Shaping a nanobody against an archaeal DsrE/DsrF-like protein

The target was a DsrE/DsrF-like family protein from Candidatus Lokiarchaeota. Its binding site combined a helical face, the neighbouring strands and several loops, including both ends of the chain.

Target sequence: MESVLVMCNSGPFGTNSTYESIRLGSGFMGLGEDINCKILFYGDAVLSVKKNLNSGKIGMDSFEEGLEMADLSELPIIVIEEDLITRGMTTRDLFEFEDCPIQVIKENQLGEIMTQFDAVFQM

Starting nanobody: QVQLVESGGGSVQPGGSLRLSCVVSGYTSSIAFMGWFRQVPGKGLEWVSGIIRSDGDTYYADSVKGRFTISQDNAKNTVYLQMNSLKPEDTAMYYCAALQVRSGRSSIDLYWGKGTQVTVSS

This is the structural model for those sequences.
């Protein structure tokens, strides 16, 4: 049984929802071994884990800070394949974490994945 | 067992303010996170704000960031939601939730209050 799933569907542009999702998930991971957390980025939020995104040009340095925080916290991230495809992305476009590769699932798997968690938070 | 009782709801005009309270009682040790959720009838539950109890870090949904402030008073086992610049779309039943961590496993208990109504209308 997993503890908490944090879901976010807002993109990285014009909002800080993806950064806040990573902050909350990392906060849960910081509580120690008694709780775990995963993040689901879906919809436009999948853009937040695209590698080579030049966020600094648009003043959104928090992207890099968020990804670094997730990497340091070993915070697992899940994305939906259909949302990647709709946005012209493949798994090759995803940011490459050292020890916790981004998990890609199909949209029809989402319901089963959600049942594996004690709590689901929609950001 | 943990019990949560919300209060502070009511009717207010757009631009107004309300302060919600959530009093926690029962076995409160190992409550790690407290938060506020809201629901418009016939729609799903929307997360609003949360606070990690141990370090006081606060989190907000984009729809309320800058307008709402969550805080805690651990001496009173109470969590507050200060809601400013209220809009008609903030109209909902507001629920307090508490997340209690079980030692030695990756699982939790989640407790809910009965809710308090907030209505924003001219």
């Amino acid at each position: 049984m997993e503890s908490v799933l944090v879901m976010c569907n807002s993109g990285p542009f014009g909002t800080n929802s993806t950064y806040e999702s990573i902050r909350l998930g990392s906060g849960f991971m910081g509580l120690g071994e008694d709780i775990n957390c995963k993040i689901l980025f879906y919809g436009d939020a999948v853009l937040s884990v695209k590698k080579n995104l030049n966020s600094g040009k648009i003043g959104m340095d928090s992207f890099e800070e968020g990804l670094e925080m997730a990497d340091l916290s070993e915070l697992p991230i899940i994305v939906i394949e259909e949302d990647l495809i709709t946005r012209g992305m493949t798994t090759r476009d995803l940011f490459e974490f050292e020890d916790c590769p981004i998990q890609v699932i199909k949209e029809n798997q989402l319901g089963e994945i959600m049942t594996q968690f004690d709590a689901v938070f929609q950001m | 067992q943990v019990q949560l009782v919300e209060s502070g709801g009511g009717s207010v005009q757009p631009g107004g303010s309300l302060r919600l309270s959530c009093v926690v009682s029962g076995y409160t040790s190992s409550i790690a996170f407290m938060g506020w959720f809201r629901q418009v009838p016939g729609k799903g539950l929307e997360w609003v704000s949360g606070i990690i109890r141990s370090d006081g870090d606060t989190y907000y949904a984009d729809s309320v960031k800058g307008r709402f402030t969550i805080s805690q008073d651990n001496a009173k086992n109470t969590v507050y939601l200060q809601m400013n610049s209220l809009k008609p779309e903030d109209t909902a039943m507001y629920y307090c939730a508490a997340l209690q961590v079980r030692s030695g496993r990756s699982s939790i208990d989640l407790y809910w209050g009965k809710g308090t109504q907030v209505t924003v209308s001219s």

All structures and binding effects described here came from computation rather than measurement. Residues are numbered sequentially along each chain, not by an antibody scheme, and those not marked as the target's belong to the nanobody.

Initially, CDR1 lay against target Leu24, Phe28, Leu31 and Phe121, CDR2 ran along the helix bearing target Arg23, and CDR3 reached target Ser3, Ile35 and Asp118. Each candidate was made from the best design so far, the baseline, and compared with it.

Candidate 1 changed Phe33 to Ala, Ser54 to His, Tyr59 to His and Ile108 to Leu, and was far inferior by the score. No reliable pose emerged. Phe33, in CDR1, had touched target Leu24, Phe28 and Phe121, a greasy patch that alanine could hardly cover, although any of the mutations might have contributed.

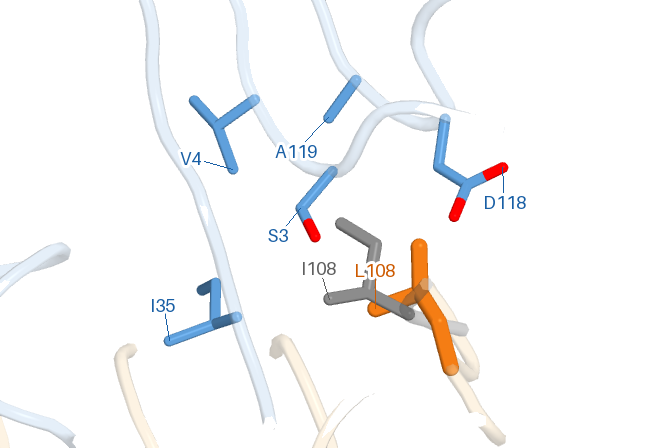
Ile108 to Leu, overlaid on the baseline pose near target Ser3, Ile35 and Asp118, with the old side chain gray, the new one orange and target residues blue. In every panel, a dashed line is a polar contact in that particular model; the discussion ignores those that don't recur across predictions.

Candidate 2 combined Phe33 to Trp, Arg105 to Tyr, Ile108 to Leu and Leu110 to Arg. It too scored far below the baseline, and its placement was uncertain. In CDR3, Arg105 and Leu110 had only grazed the target, so the more closely packed positions 33 and 108 were likelier suspects.

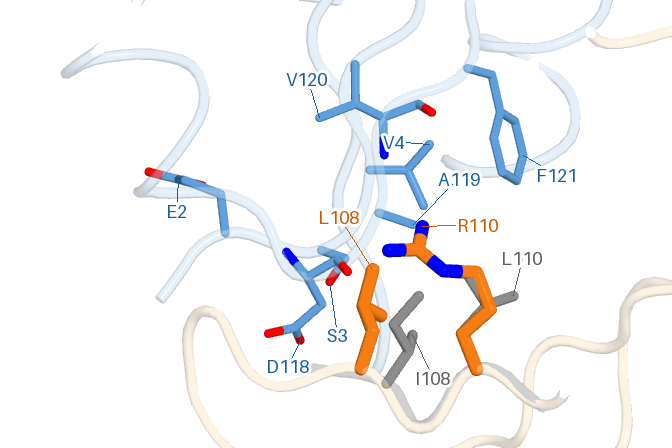
Ile108 to Leu and Leu110 to Arg, overlaid on the baseline pose near target Ser3, Asp118 and Ala119.

Phe33 to Tyr, Val101 to Leu, Ser106 to Pro and Ser107 to Gly made candidate 3 markedly inferior. It could not be placed with confidence. Val101 had rested on target Asp34 and Ile35, and both serines had hydrogen-bonded through their backbones to target Ser3. Rigid proline beside flexible glycine may have reshaped this stretch of CDR3.

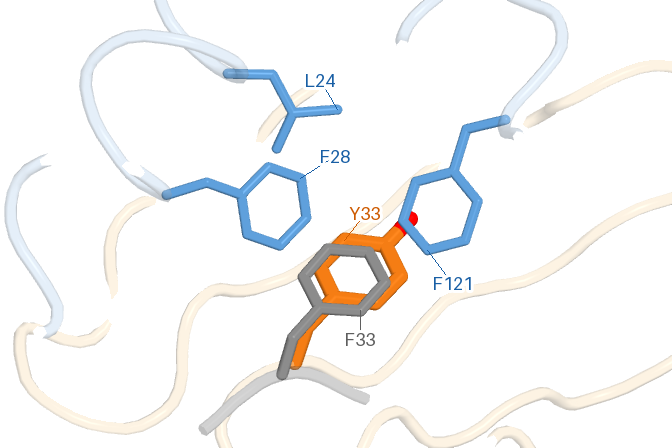
Phe33 to Tyr beside target Leu24, Phe28 and Phe121.

Candidate 4 carried only Asp55 to Asn, in CDR2, and was superior by the score, becoming the baseline. Neither residue made a lasting contact with the target. Removing a negative charge may have suited this acidic protein, but the contacts offered no explanation.

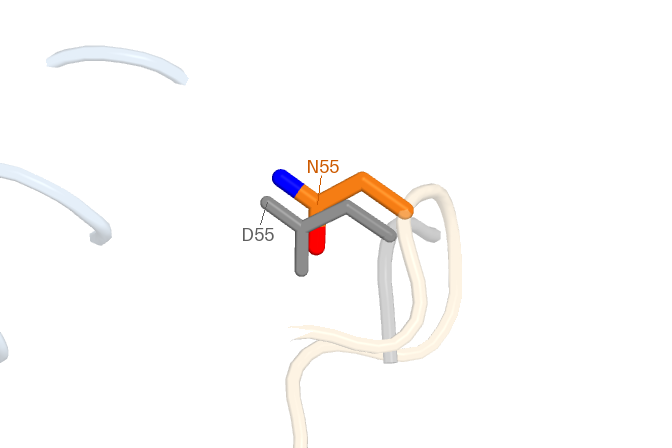
Asp55 to Asn, with no target residue close enough to draw.

Candidate 5 changed Phe33 to Tyr, Thr58 to Tyr, Tyr59 to Arg and Arg105 to Leu, and proved far inferior. No dependable pose was found. The ring of Tyr59, in CDR2, had lain across target Glu20, Arg23 and Leu24; arginine may have replaced it poorly and brought like charges together.

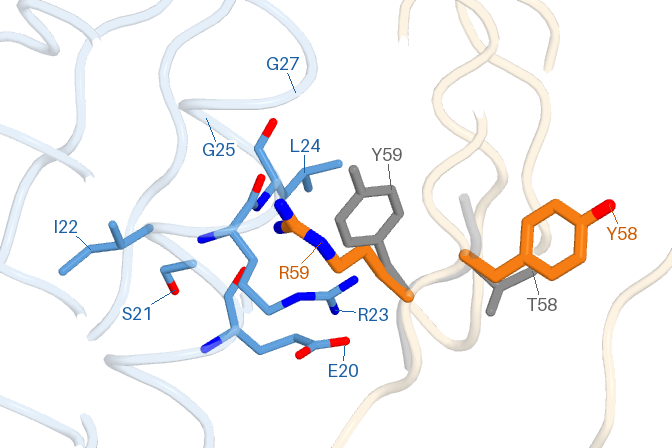
Thr58 to Tyr and Tyr59 to Arg, overlaid on the baseline pose near target Glu20, Arg23 and Leu24.

Candidate 6 joined Phe33 to Tyr with Met34 to Val, Ser54 to Val and Leu110 to Gln. It was superior, and all four mutations entered the baseline. Tyr33 kept the three partners of phenylalanine, position 34 stayed out of contact, and position 54 still only brushed target Leu31. Gln110 added a hydrogen bond to the backbone of target Asp118, which leucine's side chain could not offer. Ile52 also gained contact with target Leu31, and Leu99 with target Phe121. No single mutation could take the credit, but tyrosine was evidently acceptable at position 33.

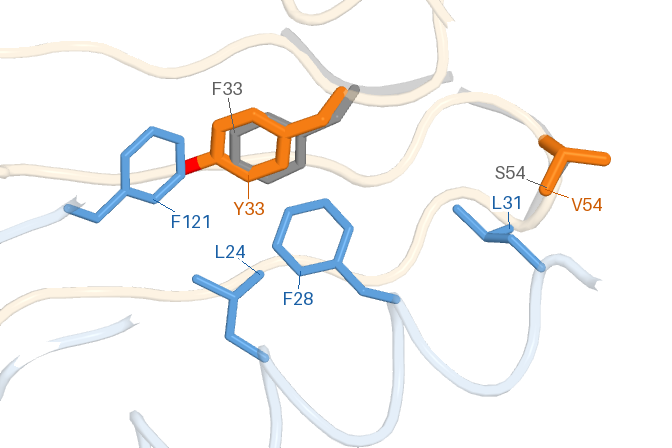
Phe33 to Tyr and Ser54 to Val beside target Leu24, Phe28, Leu31 and Phe121.

Candidate 7, with Tyr33 to Leu, Ile52 to Phe, Thr58 to Ala and Arg105 to Ser, was much inferior by the score. Phe52 spread over target Leu24, Gly27, Phe28 and Leu31, but Leu33 retained only target Phe28. Val101 also lost target Asp34, and Ile108 no longer packed against target Asp118. A new ring in CDR2 apparently did not make up for these losses.

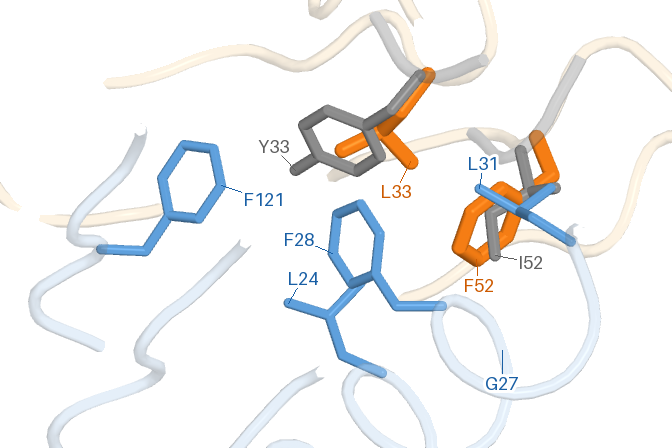
Ile52 to Phe and Tyr33 to Leu beside target Leu24, Gly27, Phe28, Leu31 and Phe121.

In candidate 8, Tyr59 went to Trp, Val101 to Lys, Ile108 to His and Gln110 to Tyr. The result was far inferior, with no trustworthy pose. Val101 and Ile108 had both touched target Ile35, a nonpolar partner probably ill served by lysine and histidine.

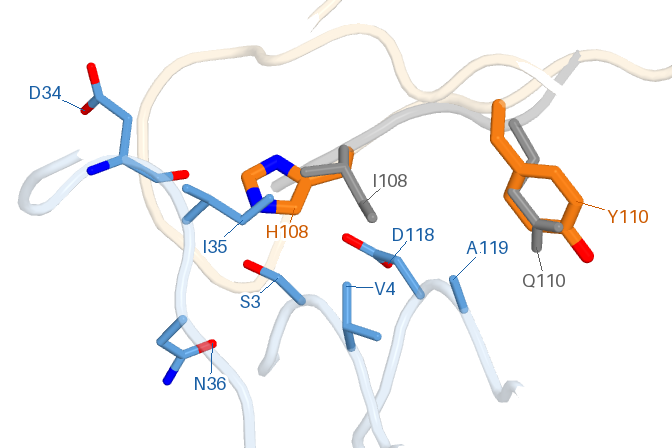
Ile108 to His and Gln110 to Tyr, overlaid on the baseline pose near target Ser3, Ile35 and Asp118.

Candidate 9 changed just Tyr33 to Trp and scored far below the baseline. The complex was no longer predicted reliably. Tryptophan is also aromatic, but its double ring was probably too bulky for the space among target Leu24, Phe28 and Phe121.

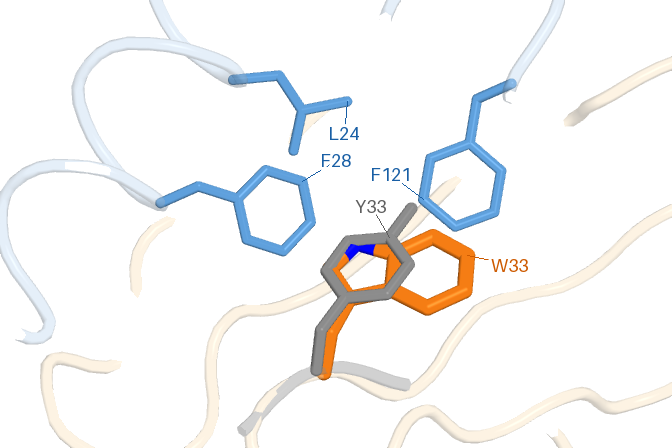
Tyr33 to Trp beside target Leu24, Phe28 and Phe121.

Ile52 to Thr, Val54 to Phe, Tyr59 to Glu and Ile108 to Thr left candidate 10 greatly inferior. Its pose was unresolved. The threonines reduced the nonpolar surface that had met target Leu31 and Ile35, and Glu59 risked repulsion from target Glu20.

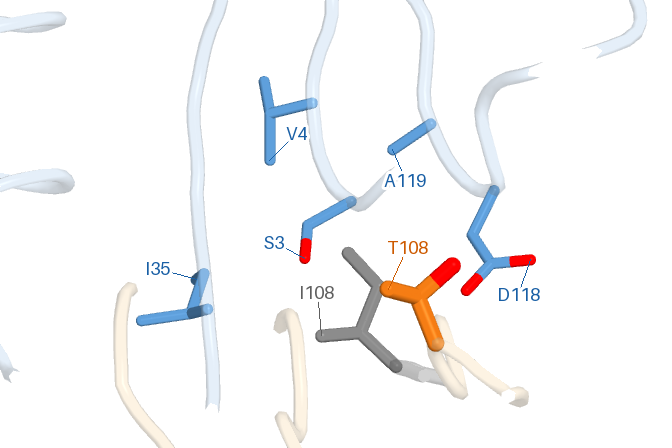
Ile108 to Thr, overlaid on the baseline pose near target Ser3, Ile35 and Asp118.

Candidate 11 changed Tyr33 to Asn alone and was also far inferior. No convincing pose remained. A short polar amide presumably could not fill the hydrophobic patch. Together with the tryptophan result, this suggested a need for a single aromatic ring.

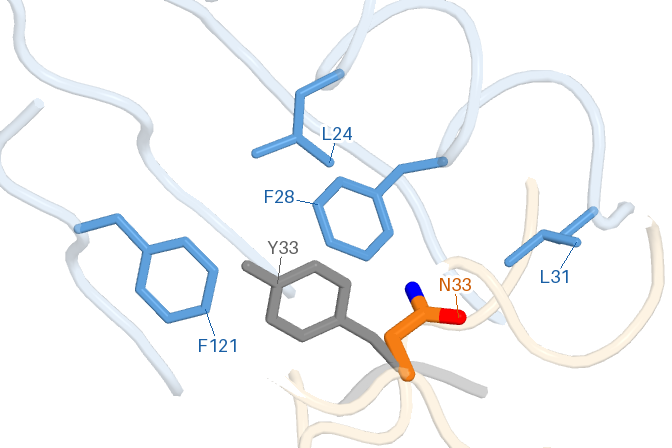
Tyr33 to Asn, overlaid on the baseline pose near target Leu24, Phe28 and Phe121.

Leu99 to Phe, in CDR3, made candidate 12 sharply inferior by the score. The nanobody's placement became uncertain. Leucine had fitted against target Phe28 and Phe121, sharing both with Tyr33, and a larger, rigid ring probably crowded that cluster.

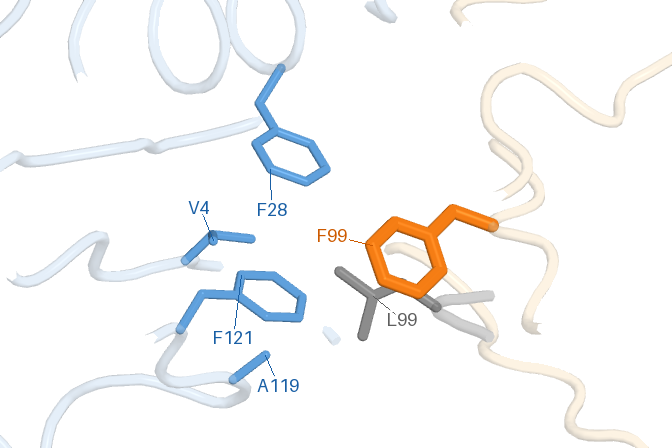
Leu99 to Phe beside target Val4, Phe28 and Phe121.

Candidate 13 combined Tyr33 to Asn, Ile52 to Val, Tyr59 to Ser and Ile108 to Leu. It was far inferior and lacked a credible pose. Asn33 alone had already had that effect, so little could be learned about the other mutations.

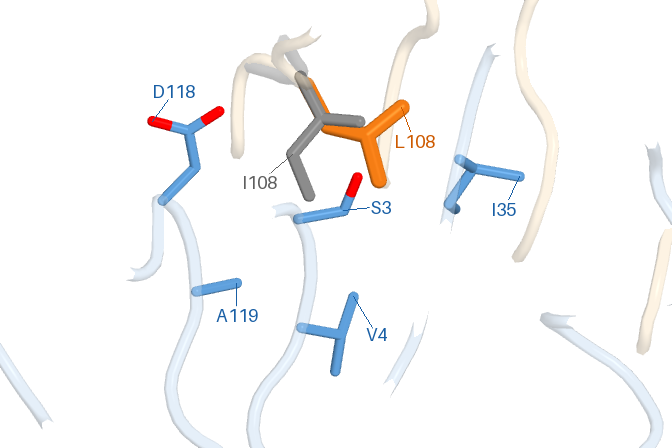
Ile108 to Leu, overlaid on the baseline pose near target Ser3, Ile35 and Asp118.

With only Tyr59 to Gln, candidate 14 was far inferior by the score. Glutamine hydrogen-bonded to the side chain and backbone of target Glu20, but gave up target Arg23 and Leu24. The surroundings shifted too: Tyr33 lost target Phe28, and Ile52 exchanged target Gly27 and Leu31 for Leu24. New hydrogen bonds seemed a poor trade for the ring's broad packing.

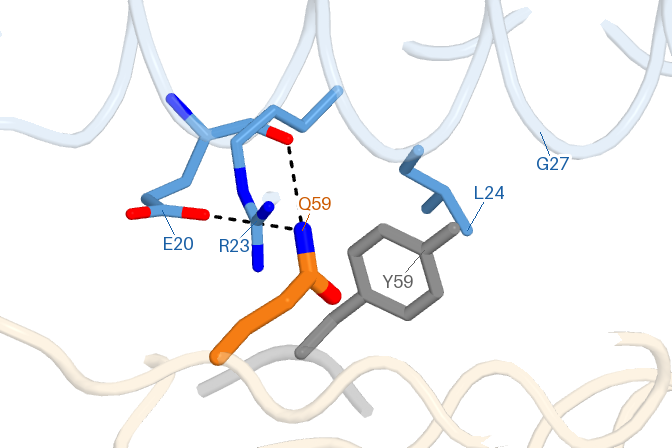
Tyr59 to Gln beside target Glu20, Arg23 and Leu24.

Candidate 15, Thr58 to Ala, was about level with the baseline and was not retained. The hydrogen bond to target Arg23 survived because it used the nanobody's backbone, which alanine supplied equally well.

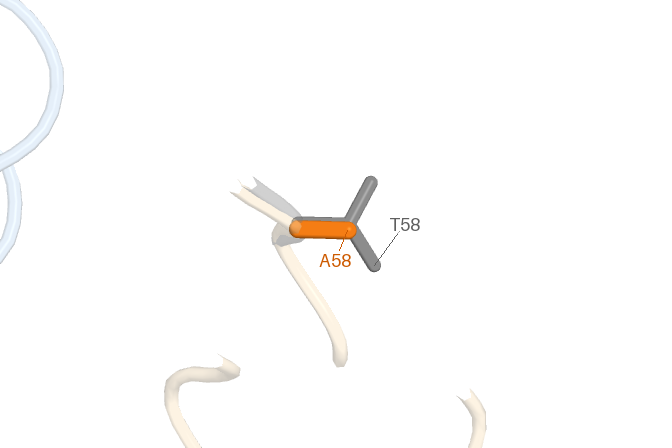
Thr58 to Ala, with no target residue close enough to draw.

Candidate 16 changed Tyr33 to Phe, Ile52 to Glu, Ser106 to Arg and Ser107 to Asn, and was greatly inferior. It had no reliable pose. Phenylalanine had served in earlier baselines, so suspicion fell on the charge introduced beside target Gly27 and Leu31, or on added bulk near target Ser3.

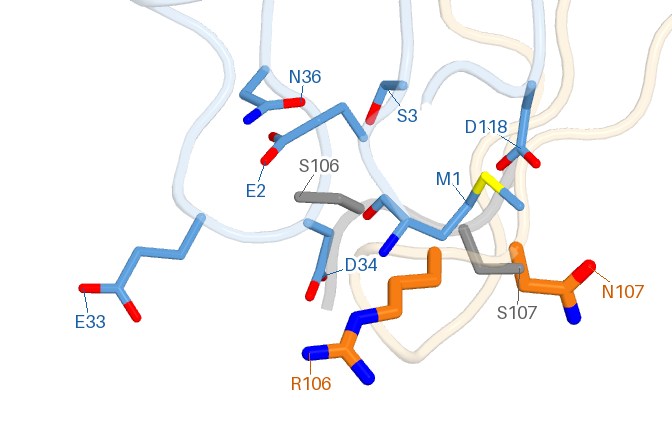
Ser106 to Arg and Ser107 to Asn, overlaid on the baseline pose near target Ser3, Asp34 and Asp118.

Tyr33 to Trp, Ile52 to Val, Thr58 to Lys and Ser107 to Thr came together in candidate 17, which scored far below the baseline. Its position was again uncertain, an effect that Trp33 had already produced by itself.

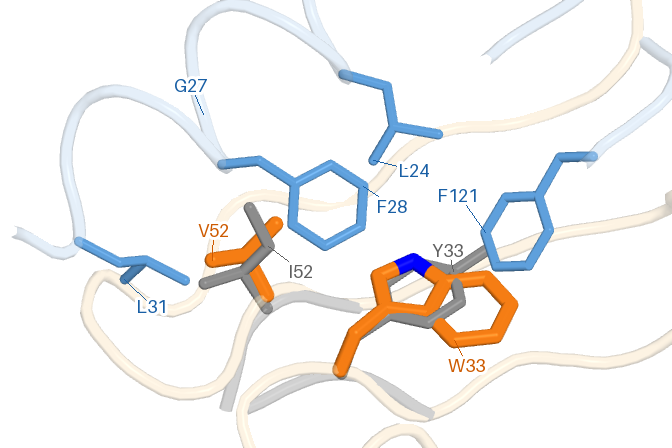
Tyr33 to Trp and Ile52 to Val, overlaid on the baseline pose near target Leu24, Phe28 and Leu31.

Candidate 18 changed Arg53 to Thr, in CDR2, and was superior by the score, so it became the baseline. Neither side chain touched the target consistently, but the flanking residues gained packing, Ile52 against target Leu24 and Val54 against target Leu31. The smaller residue may have let the loop settle onto the helix.

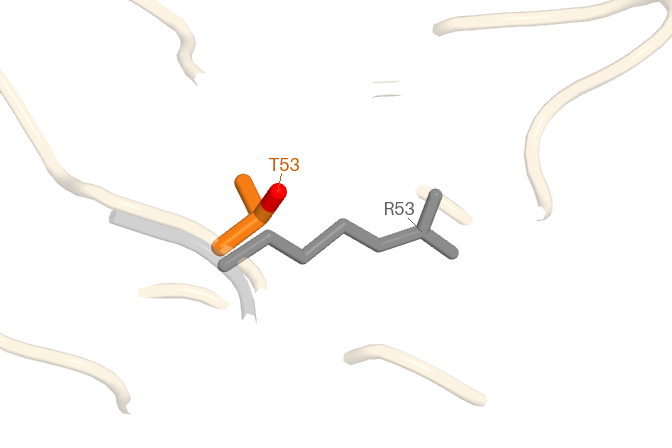
Arg53 to Thr, with no target residue close enough to draw.

Candidate 18 was the best design overall, far superior to the start by the score and with a confidently predicted interface. It carried Tyr33, Val34, Thr53, Val54, Asn55 and Gln110.

Final nanobody: QVQLVESGGGSVQPGGSLRLSCVVSGYTSSIAYVGWFRQVPGKGLEWVSGIITVNGDTYYADSVKGRFTISQDNAKNTVYLQMNSLKPEDTAMYYCAALQVRSGRSSIDQYWGKGTQVTVSS

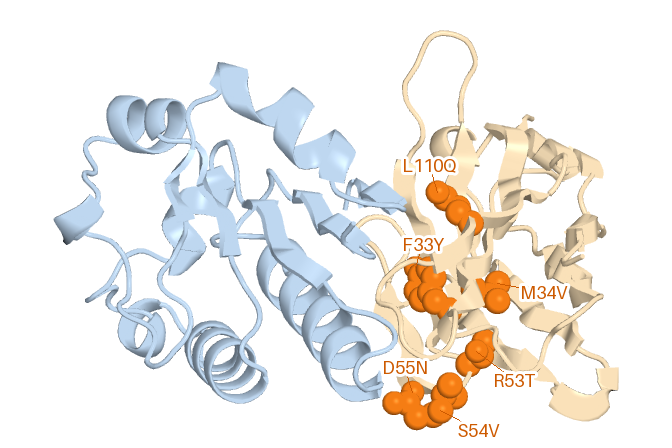
The final complex, with the target pale blue, the nanobody pale orange and side chains that differ from the start as orange spheres.

The predictions favored a closely fitted hydrophobic centre on target Leu24, Phe28 and Phe121, made by a single aromatic ring at position 33 and leucine at 99. Along the helix, they favored aliphatic residues at 52 and 54 against target Leu31, and tyrosine at 59 across target Glu20, Arg23 and Leu24. Position 58 appeared to contribute through its backbone, while uncharged residues scored better at 53 and 55.

The best design also kept framework Phe37 and Trp47 against target Phe121 and Met123, and branched, nonpolar Val101 and Ile108 against target Ile35. Ser106 and Gln110 supplied hydrogen bonds to the backbone of target Met1 and Asp118, though none of these six positions was tested alone. The clearest things to avoid, by these predictions, were extra bulk at 33 or 99 and the exchange of a ring at 33 or 59 for a polar amide.